Interviewer: Our target is TraN, a bacterial conjugal transfer protein, and our binder is a nanobody. Which surface does it cover?

Target sequence: MCHYVGTYCTEKWALIGCVQSKKVYCCFNSKLARIINEQGRNQLQSFQPDMWGVPENPVCRGFTPEEFQMLDFSKIDLTEFFNDIKSNLPLPADVKQGAEQKIYDYYQNVQ

Starting nanobody: EVQLQASGGGLVQAGGSLRLSCAASGSTSNIAQRAWYRQSPGKERELVAKSSKGGTEYADSVKGRFTISNDAAKNTVDLQMNSLKPEDTAVYYCNARTRVYFGAFYIRYDVWGQGTQVTVSS

Predicted starting complex, target first:
Amino acid sequence: MCHYVGTYCTEKWALIGCVQSKKVYCCFNSKLARIINEQGRNQLQSFQPDMWGVPENPVCRGFTPEEFQMLDFSKIDLTEFFNDIKSNLPLPADVKQGAEQKIYDYYQNVQ
Amino acid sequence: EVQLQASGGGLVQAGGSLRLSCAASGSTSNIAQRAWYRQSPGKERELVAKSSKGGTEYADSVKGRFTISNDAAKNTVDLQMNSLKPEDTAVYYCNARTRVYFGAFYIRYDVWGQGTQVTVSS
Repeated sequence: MCHYVGTYCTEKWALIGCVQSKKVYCCFNSKLARIINEQGRNQLQSFQPDMWGVPENPVCRGFTPEEFQMLDFSKIDLTEFFNDIKSNLPLPADVKQGAEQKIYDYYQNVQ
Repeated sequence: EVQLQASGGGLVQAGGSLRLSCAASGSTSNIAQRAWYRQSPGKERELVAKSSKGGTEYADSVKGRFTISNDAAKNTVDLQMNSLKPEDTAVYYCNARTRVYFGAFYIRYDVWGQGTQVTVSS
């Protein structure tokens, strides 16, 4: 459940070049949190112009309550999340509504 | 920061053995996983072996021949390579994965050192 931010060289030697590098990821405790951040950050000016920062200084934070209230969840594609739960079983409407409520509750409770 | 230094590569005849060593320094208490990868010319880098609190994992092509071991006192992770084959010829890279937590979110760093060449002649 990680979003790739980038790779950078942390140590160079003459003639050889880069001898140590880092790959940097912003990671979430659930796939749902990743999806909302990947699609939701694009909706908010507070994350512009570099939504995730740069690998030397990544922006691996959640939404403030104000930012979360500004999100348009109708523009967030949750297909990946629902496919992972039960690809061979239909999801009832109350499960989908419950998932949306858990998303909302999660971000209201994050300090 | 975590810094990695790999050593122990070289030239060996088929059927021989080599031991690779990867020393870690700096903020080593945040290391969640240590691993060895390899890359042959024209191929993508592949996992050889990894070690974490959840145990060890090996590529199928090296099971029974390679052993990854951790020495916490030296902050090293070694790869013992036995019964070497020409197919094992590659640049071997050690890697450490670290995590920095911020409640429900964390930053994952995959730290990569310089590779060490292993050449197995027939």

Designer: Mainly a strand running from the target's Val19 to Phe28, plus loop residues around Cys60. The nanobody's CDR3 and the framework after it pair with that strand through backbone hydrogen bonds. Numbering is sequential along each chain, not an antibody scheme. Every structure and outcome here is predicted, not measured.

Interviewer: What does R108S do? The binder's Arg108 rests on the target's Tyr25 and pairs with its backbone.

Designer: The mutant ranks far lower than the start, with no reliable pose. Serine can make the same backbone bond, so the likely loss is the long arginine stem that covers the ring.

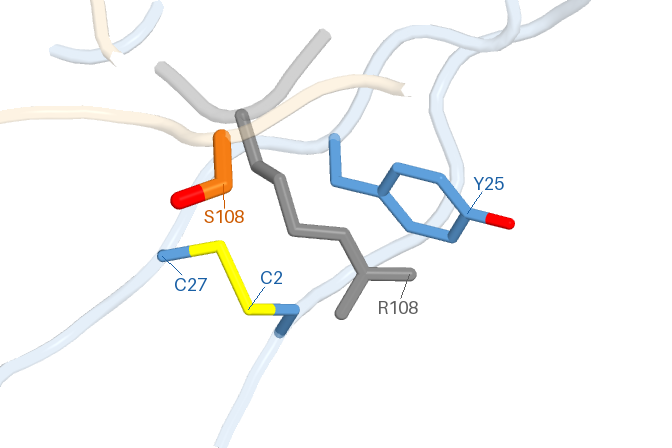
R108S overlaid on the earlier pose by the target's Tyr25 and Cys27, with the old side chain gray, the new one orange and target residues blue. Throughout, dashed lines are the polar contacts of just the one model drawn; the discussion ignores those that don't recur across predictions.

Interviewer: And Y106V+Y109F? The binder's Tyr106 pairs with and touches the target's Cys27, while Tyr109 lies on the target's Val24.

Designer: Together they are predicted to impair binding severely, and no convincing complex forms. One removes a ring and the other only a hydroxyl, but their effects can't be separated.

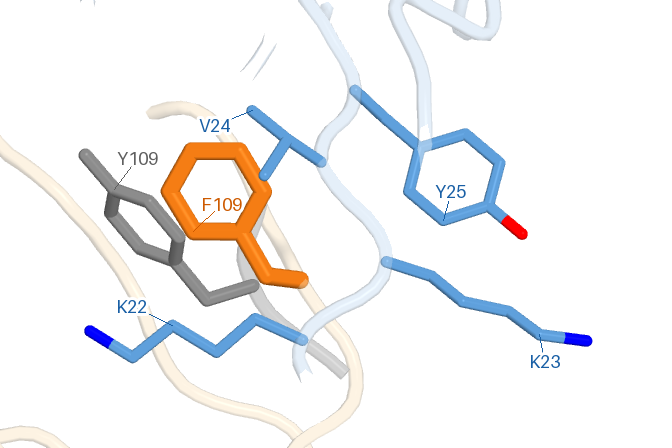
Y109F overlaid on the earlier pose beside the target's Lys22 and Val24.

Interviewer: How about Y106H+R108L+V111I? The first two positions face the target's Cys27 and Tyr25, and Val111 touches its Gln20 and Lys22.

Designer: This mutant ranks higher and becomes the best design so far. His106 and Ile111 keep the old contacts, Leu108 covers the target's Cys27 as well as Tyr25, and the binder's Asp110 now leans on the target's Lys23. Leucine plausibly suits that nonpolar patch, though no single mutation can take the credit.

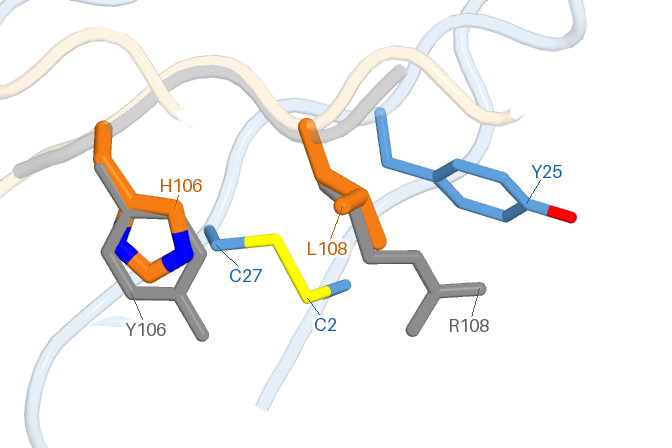
R108L and Y106H with the target's Cys2, Tyr25 and Cys27.

Interviewer: From there, F105L+Y109M+D110W? Phe105 sits against the target's Phe28, Arg61 and Gly62, Tyr109 against its Lys22 and Val24, and Asp110 pairs with its Lys23.

Designer: The modelled interaction gets much weaker, and the binder has no dependable placement. Losing the ring at 109 or the negative charge near the lysine could each matter.

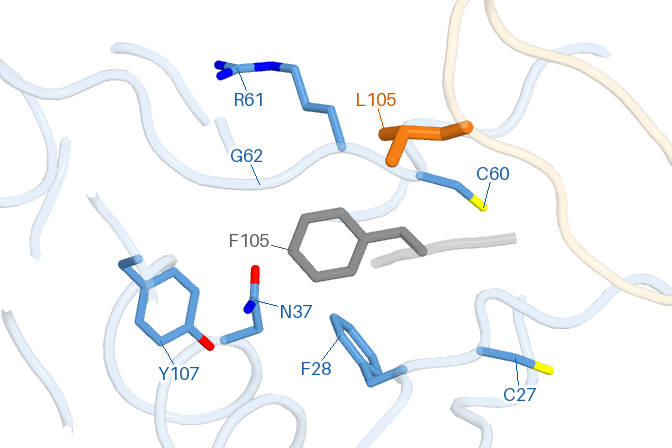
F105L overlaid on the earlier pose among the target's Phe28, Arg61 and Gly62.

Interviewer: What about F105D+L108R+D110T? These replace the residues on the target's Phe28, on its Tyr25 and Cys27, and on its Lys23.

Designer: The combination is predicted to be very harmful, and the pose shifts. Asp105 still touches the target's Phe28 and bonds to the backbone of Asn29, but leaves Arg61 and Gly62. Arg108 no longer covers Cys27, and Thr110 keeps only its backbone bond. The reduced packing probably outweighs the new hydrogen bond.

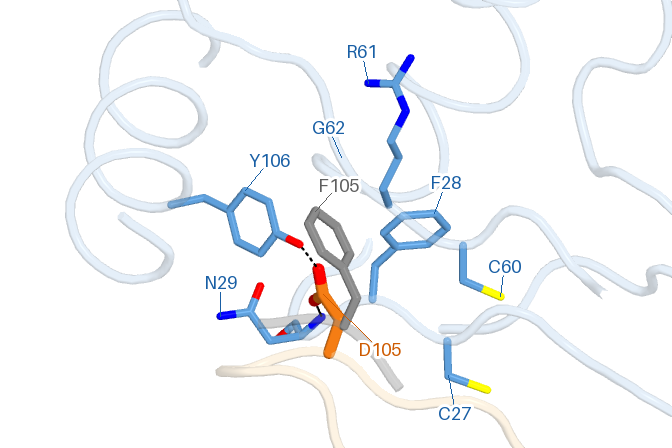
F105D near the target's Phe28, Asn29 and Arg61.

Interviewer: Take L108G alone, removing the side chain that lies across the target's Tyr25 and Cys27.

Designer: It ranks far below the best design so far and finds no trustworthy pose. As with serine, the patch would be left bare, and glycine may also loosen the paired strand.

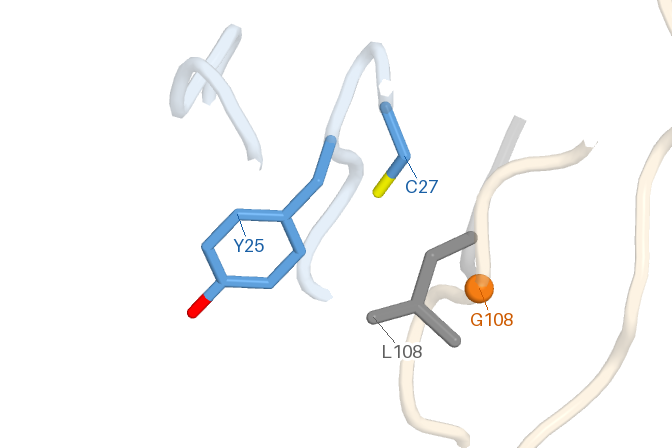
L108G overlaid on the earlier pose next to the target's Tyr25 and Cys27.

Interviewer: And F102L+F105I? Phe102 only grazes the target's Cys60, while Phe105 meets its Phe28, Arg61 and Gly62.

Designer: The pair is predicted to boost binding, so both are carried forward. Leu102 settles onto the target's Cys60, and Ile105 touches Phe28, Cys60 and Arg61. Aliphatic side chains may fit around that cysteine more closely than rings do, although their separate shares are unknown.

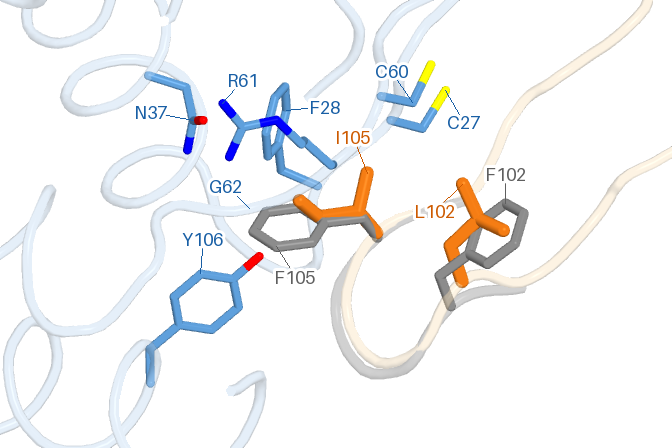
F105I and F102L around the target's Phe28, Cys60 and Arg61.

Interviewer: What happens with A104L+Y109Q+D110N? Ala104's backbone bonds to the target's Asn29, Tyr109 covers its Lys22 and Val24, and Asp110 lies along its Lys23.

Designer: Predicted binding is sharply diminished, with no credible pose. Leucine might crowd the loop, glutamine offers less nonpolar surface, and asparagine drops the charge. Any of these could be responsible.

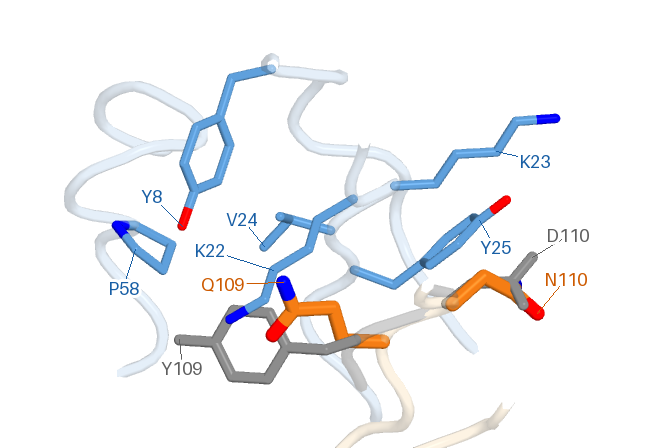
D110N and Y109Q overlaid on the earlier pose by the target's Lys22, Lys23 and Val24.

Interviewer: How does I105V fare? Ile105 contacts the target's Phe28, Cys60 and Arg61.

Designer: It is predicted to be harmless but brings no clear gain, so isoleucine stays. Valine keeps the target's Phe28 and Cys60 while losing Arg61, which suggests the arginine contact is dispensable.

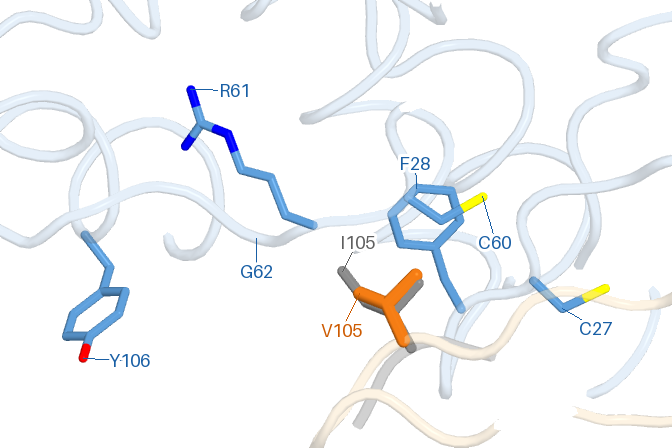
I105V beside the target's Phe28, Cys60 and Arg61.

Interviewer: And L102D+I105L+D110W? Leu102 rests on the target's Cys60, Ile105 on its Phe28, Cys60 and Arg61, and Asp110 on its Lys23.

Designer: That mutant ranks lower. Leu105 keeps the same partners, but Asp102 leaves the target's Cys60 and only brushes Arg61, and Trp110 retains just the backbone bond. The binder's Val2 and Ile111 also lose hold of the target's Gln20. The lost contacts make 102 and 110 the likelier causes.

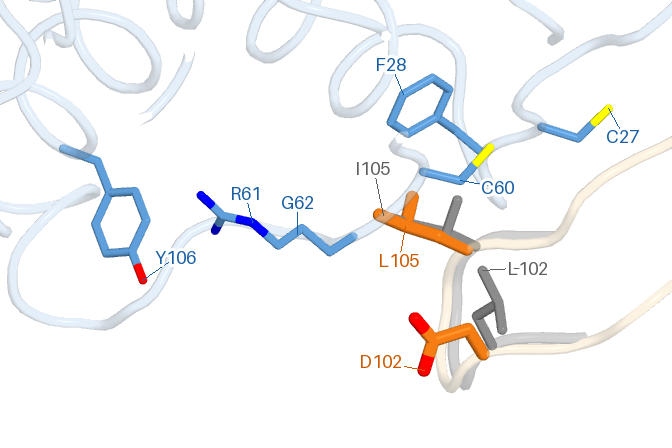
I105L and L102D near the target's Phe28, Cys60 and Arg61.

Interviewer: What does L108Y do in place of the leucine on the target's Tyr25 and Cys27?

Designer: The modelled interaction weakens, though the pose survives. Tyrosine keeps the backbone bond and both packing partners, but the binder's Asp110 stops packing against the target's Lys23. A ring seems to cover the patch while fitting less comfortably than leucine.

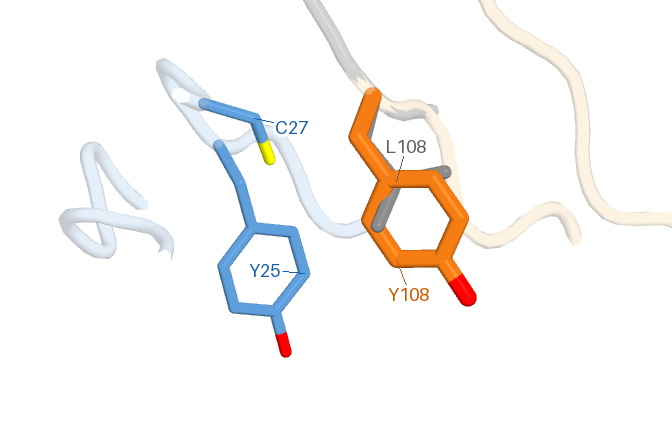
L108Y against the target's Tyr25 and Cys27.

Interviewer: Consider A104N+L108V+D110Y. The old residues make backbone bonds to the target's Asn29, Tyr25 and Lys23, and the latter two add side-chain packing.

Designer: The set is predicted to be strongly harmful, leaving the pose uncertain. Valine may be too short to cover the target's Tyr25 and Cys27, but the other mutations cloud that reading.

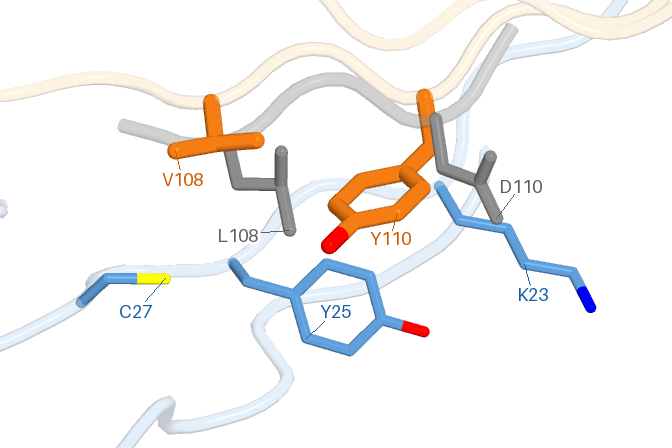
L108V and D110Y overlaid on the earlier pose along the target's Lys23, Tyr25 and Cys27.

Interviewer: What about I107K+L108E? Ile107 nestles against the target's Pro58 and Cys60, and Leu108 against its Tyr25 and Cys27.

Designer: It ranks far lower, and no well-defined complex emerges. Both mutations put charges against largely nonpolar surfaces, where shedding water is probably costly.

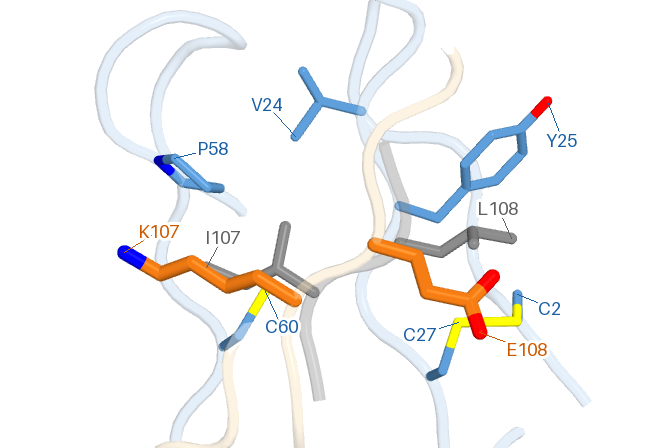
L108E and I107K with the target's Tyr25, Cys27, Pro58 and Cys60.

Interviewer: And I105L by itself, replacing the isoleucine on the target's Phe28, Cys60 and Arg61?

Designer: It is predicted to improve binding and gives a new best design so far. Leucine keeps the target's Phe28 and Cys60 and trades Arg61 for Asn37. The binder's Gly103 backbone and His106 also gain hydrogen bonds to the target's Asn29. Branching farther from the backbone may let the loop settle there. This also suggests that the earlier mutants containing Leu105 suffer from their other mutations.

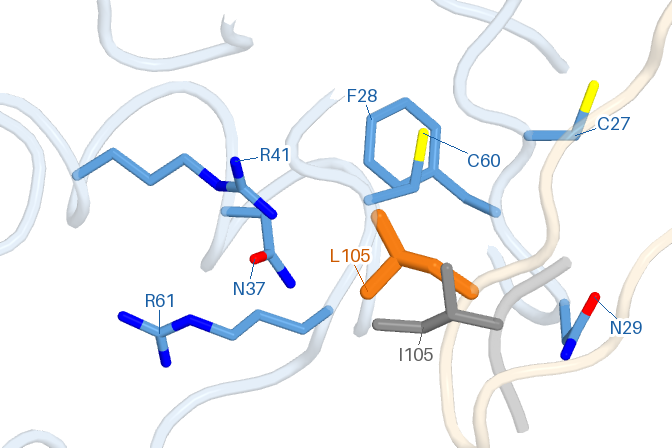
I105L among the target's Phe28, Asn29, Asn37 and Cys60.

Interviewer: How does G103W turn out? Gly103 has that backbone bond to the target's Asn29.

Designer: The modelled interaction becomes far weaker. Tryptophan finds no lasting contact. The binder's His106 loses its bond to Asn29, Ala104 swaps its backbone pairing for a different bond to that residue, and Leu105 slips from the target's Asn37 back to Arg61. The turn probably needs glycine's small size or flexibility.

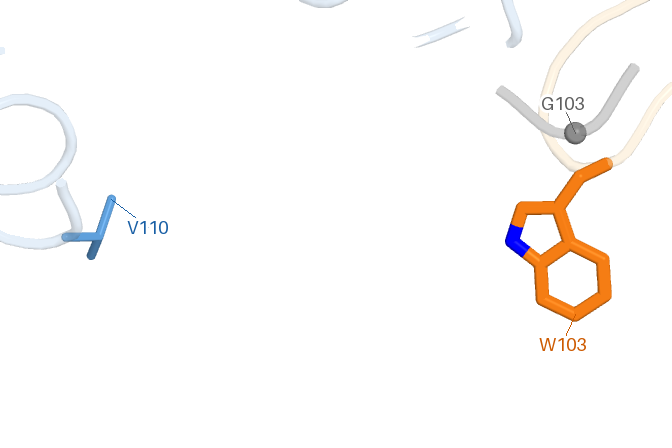
G103W with the target's Val110.

Interviewer: And Y101K+L102I+D110E? Tyr101 just skims the target's Asn29, Leu102 sits on its Cys60, and Asp110 on its Lys23.

Designer: They are predicted to diminish binding. Lys101 makes no stable contact, Ile102 hardly reaches the target's Cys60, and Glu110 keeps only the backbone bond. The binder's Gly103 and Ala104 lose backbone bonds to the target's Asn29, and Leu105 again moves from Asn37 to Arg61. The loop seems sensitive to shape, though the cause isn't isolated.

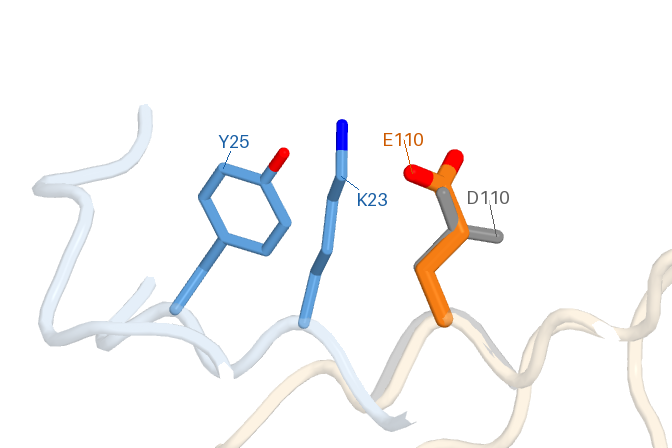
D110E beside the target's Lys23 and Tyr25.

Interviewer: What does Y109M do alone? Tyr109 lies across the target's Lys22 and Val24.

Designer: It is predicted to impair binding greatly, with no reliable pose. A flexible nonpolar chain apparently can't stand in for tyrosine, which may also explain the earlier mutant containing Met109. The phenylalanine and glutamine mutants carry other mutations, so whether the ring, the hydroxyl or both matter remains open.

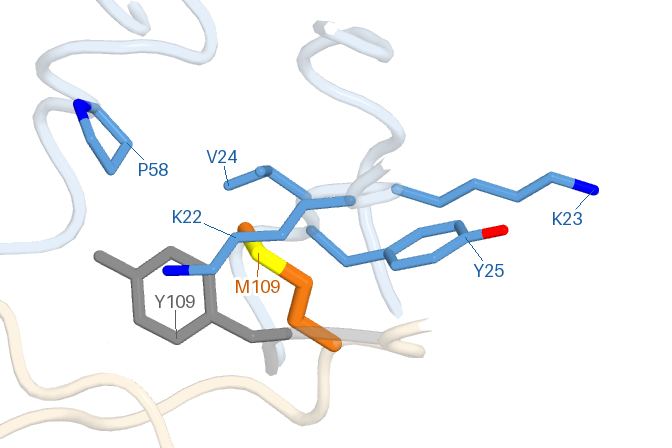
Y109M overlaid on the earlier pose near the target's Lys22, Val24 and Pro58.

Interviewer: Which design is best overall?

Designer: The one carrying F102L+F105L+Y106H+R108L+V111I relative to the start. It ranks far higher than the starting nanobody, and its interface is predicted with confidence.

Final sequence: EVQLQASGGGLVQAGGSLRLSCAASGSTSNIAQRAWYRQSPGKERELVAKSSKGGTEYADSVKGRFTISNDAAKNTVDLQMNSLKPEDTAVYYCNARTRVYLGALHILYDIWGQGTQVTVSS

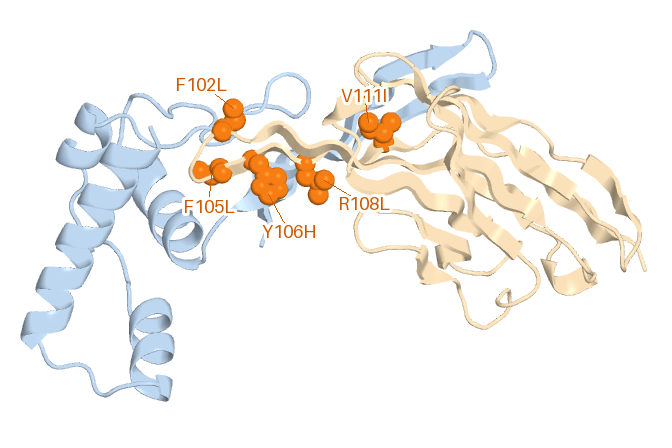
The final complex, with the target pale blue, the binder pale orange and the side chains that differ from the start as orange spheres.

Interviewer: So what does this target want from a binder?

Designer: The predictions favor a strand that pairs with the target's backbone from Val19 to Asn29, backed by well-fitted nonpolar side chains. On the binder, they favor leucine at 108 over the target's Tyr25 and Cys27, tyrosine at 109 over its Lys22 and Val24, and leucine at 105 against its Phe28, Asn37 and Cys60. Glycine at 103 appears to help the loop bond to the target's Asn29.

The evidence is less direct for the binder's Leu102 and Ile107 around the target's Cys60, Ala104 and His106 by Asn29, Asp110 on Lys23, and Ile111 on Gln20 and Lys22, because those positions change only in combinations. The predictions argue against tiny residues at 108, methionine at 109, tryptophan at 103 and, more tentatively, new charges on the nonpolar patches.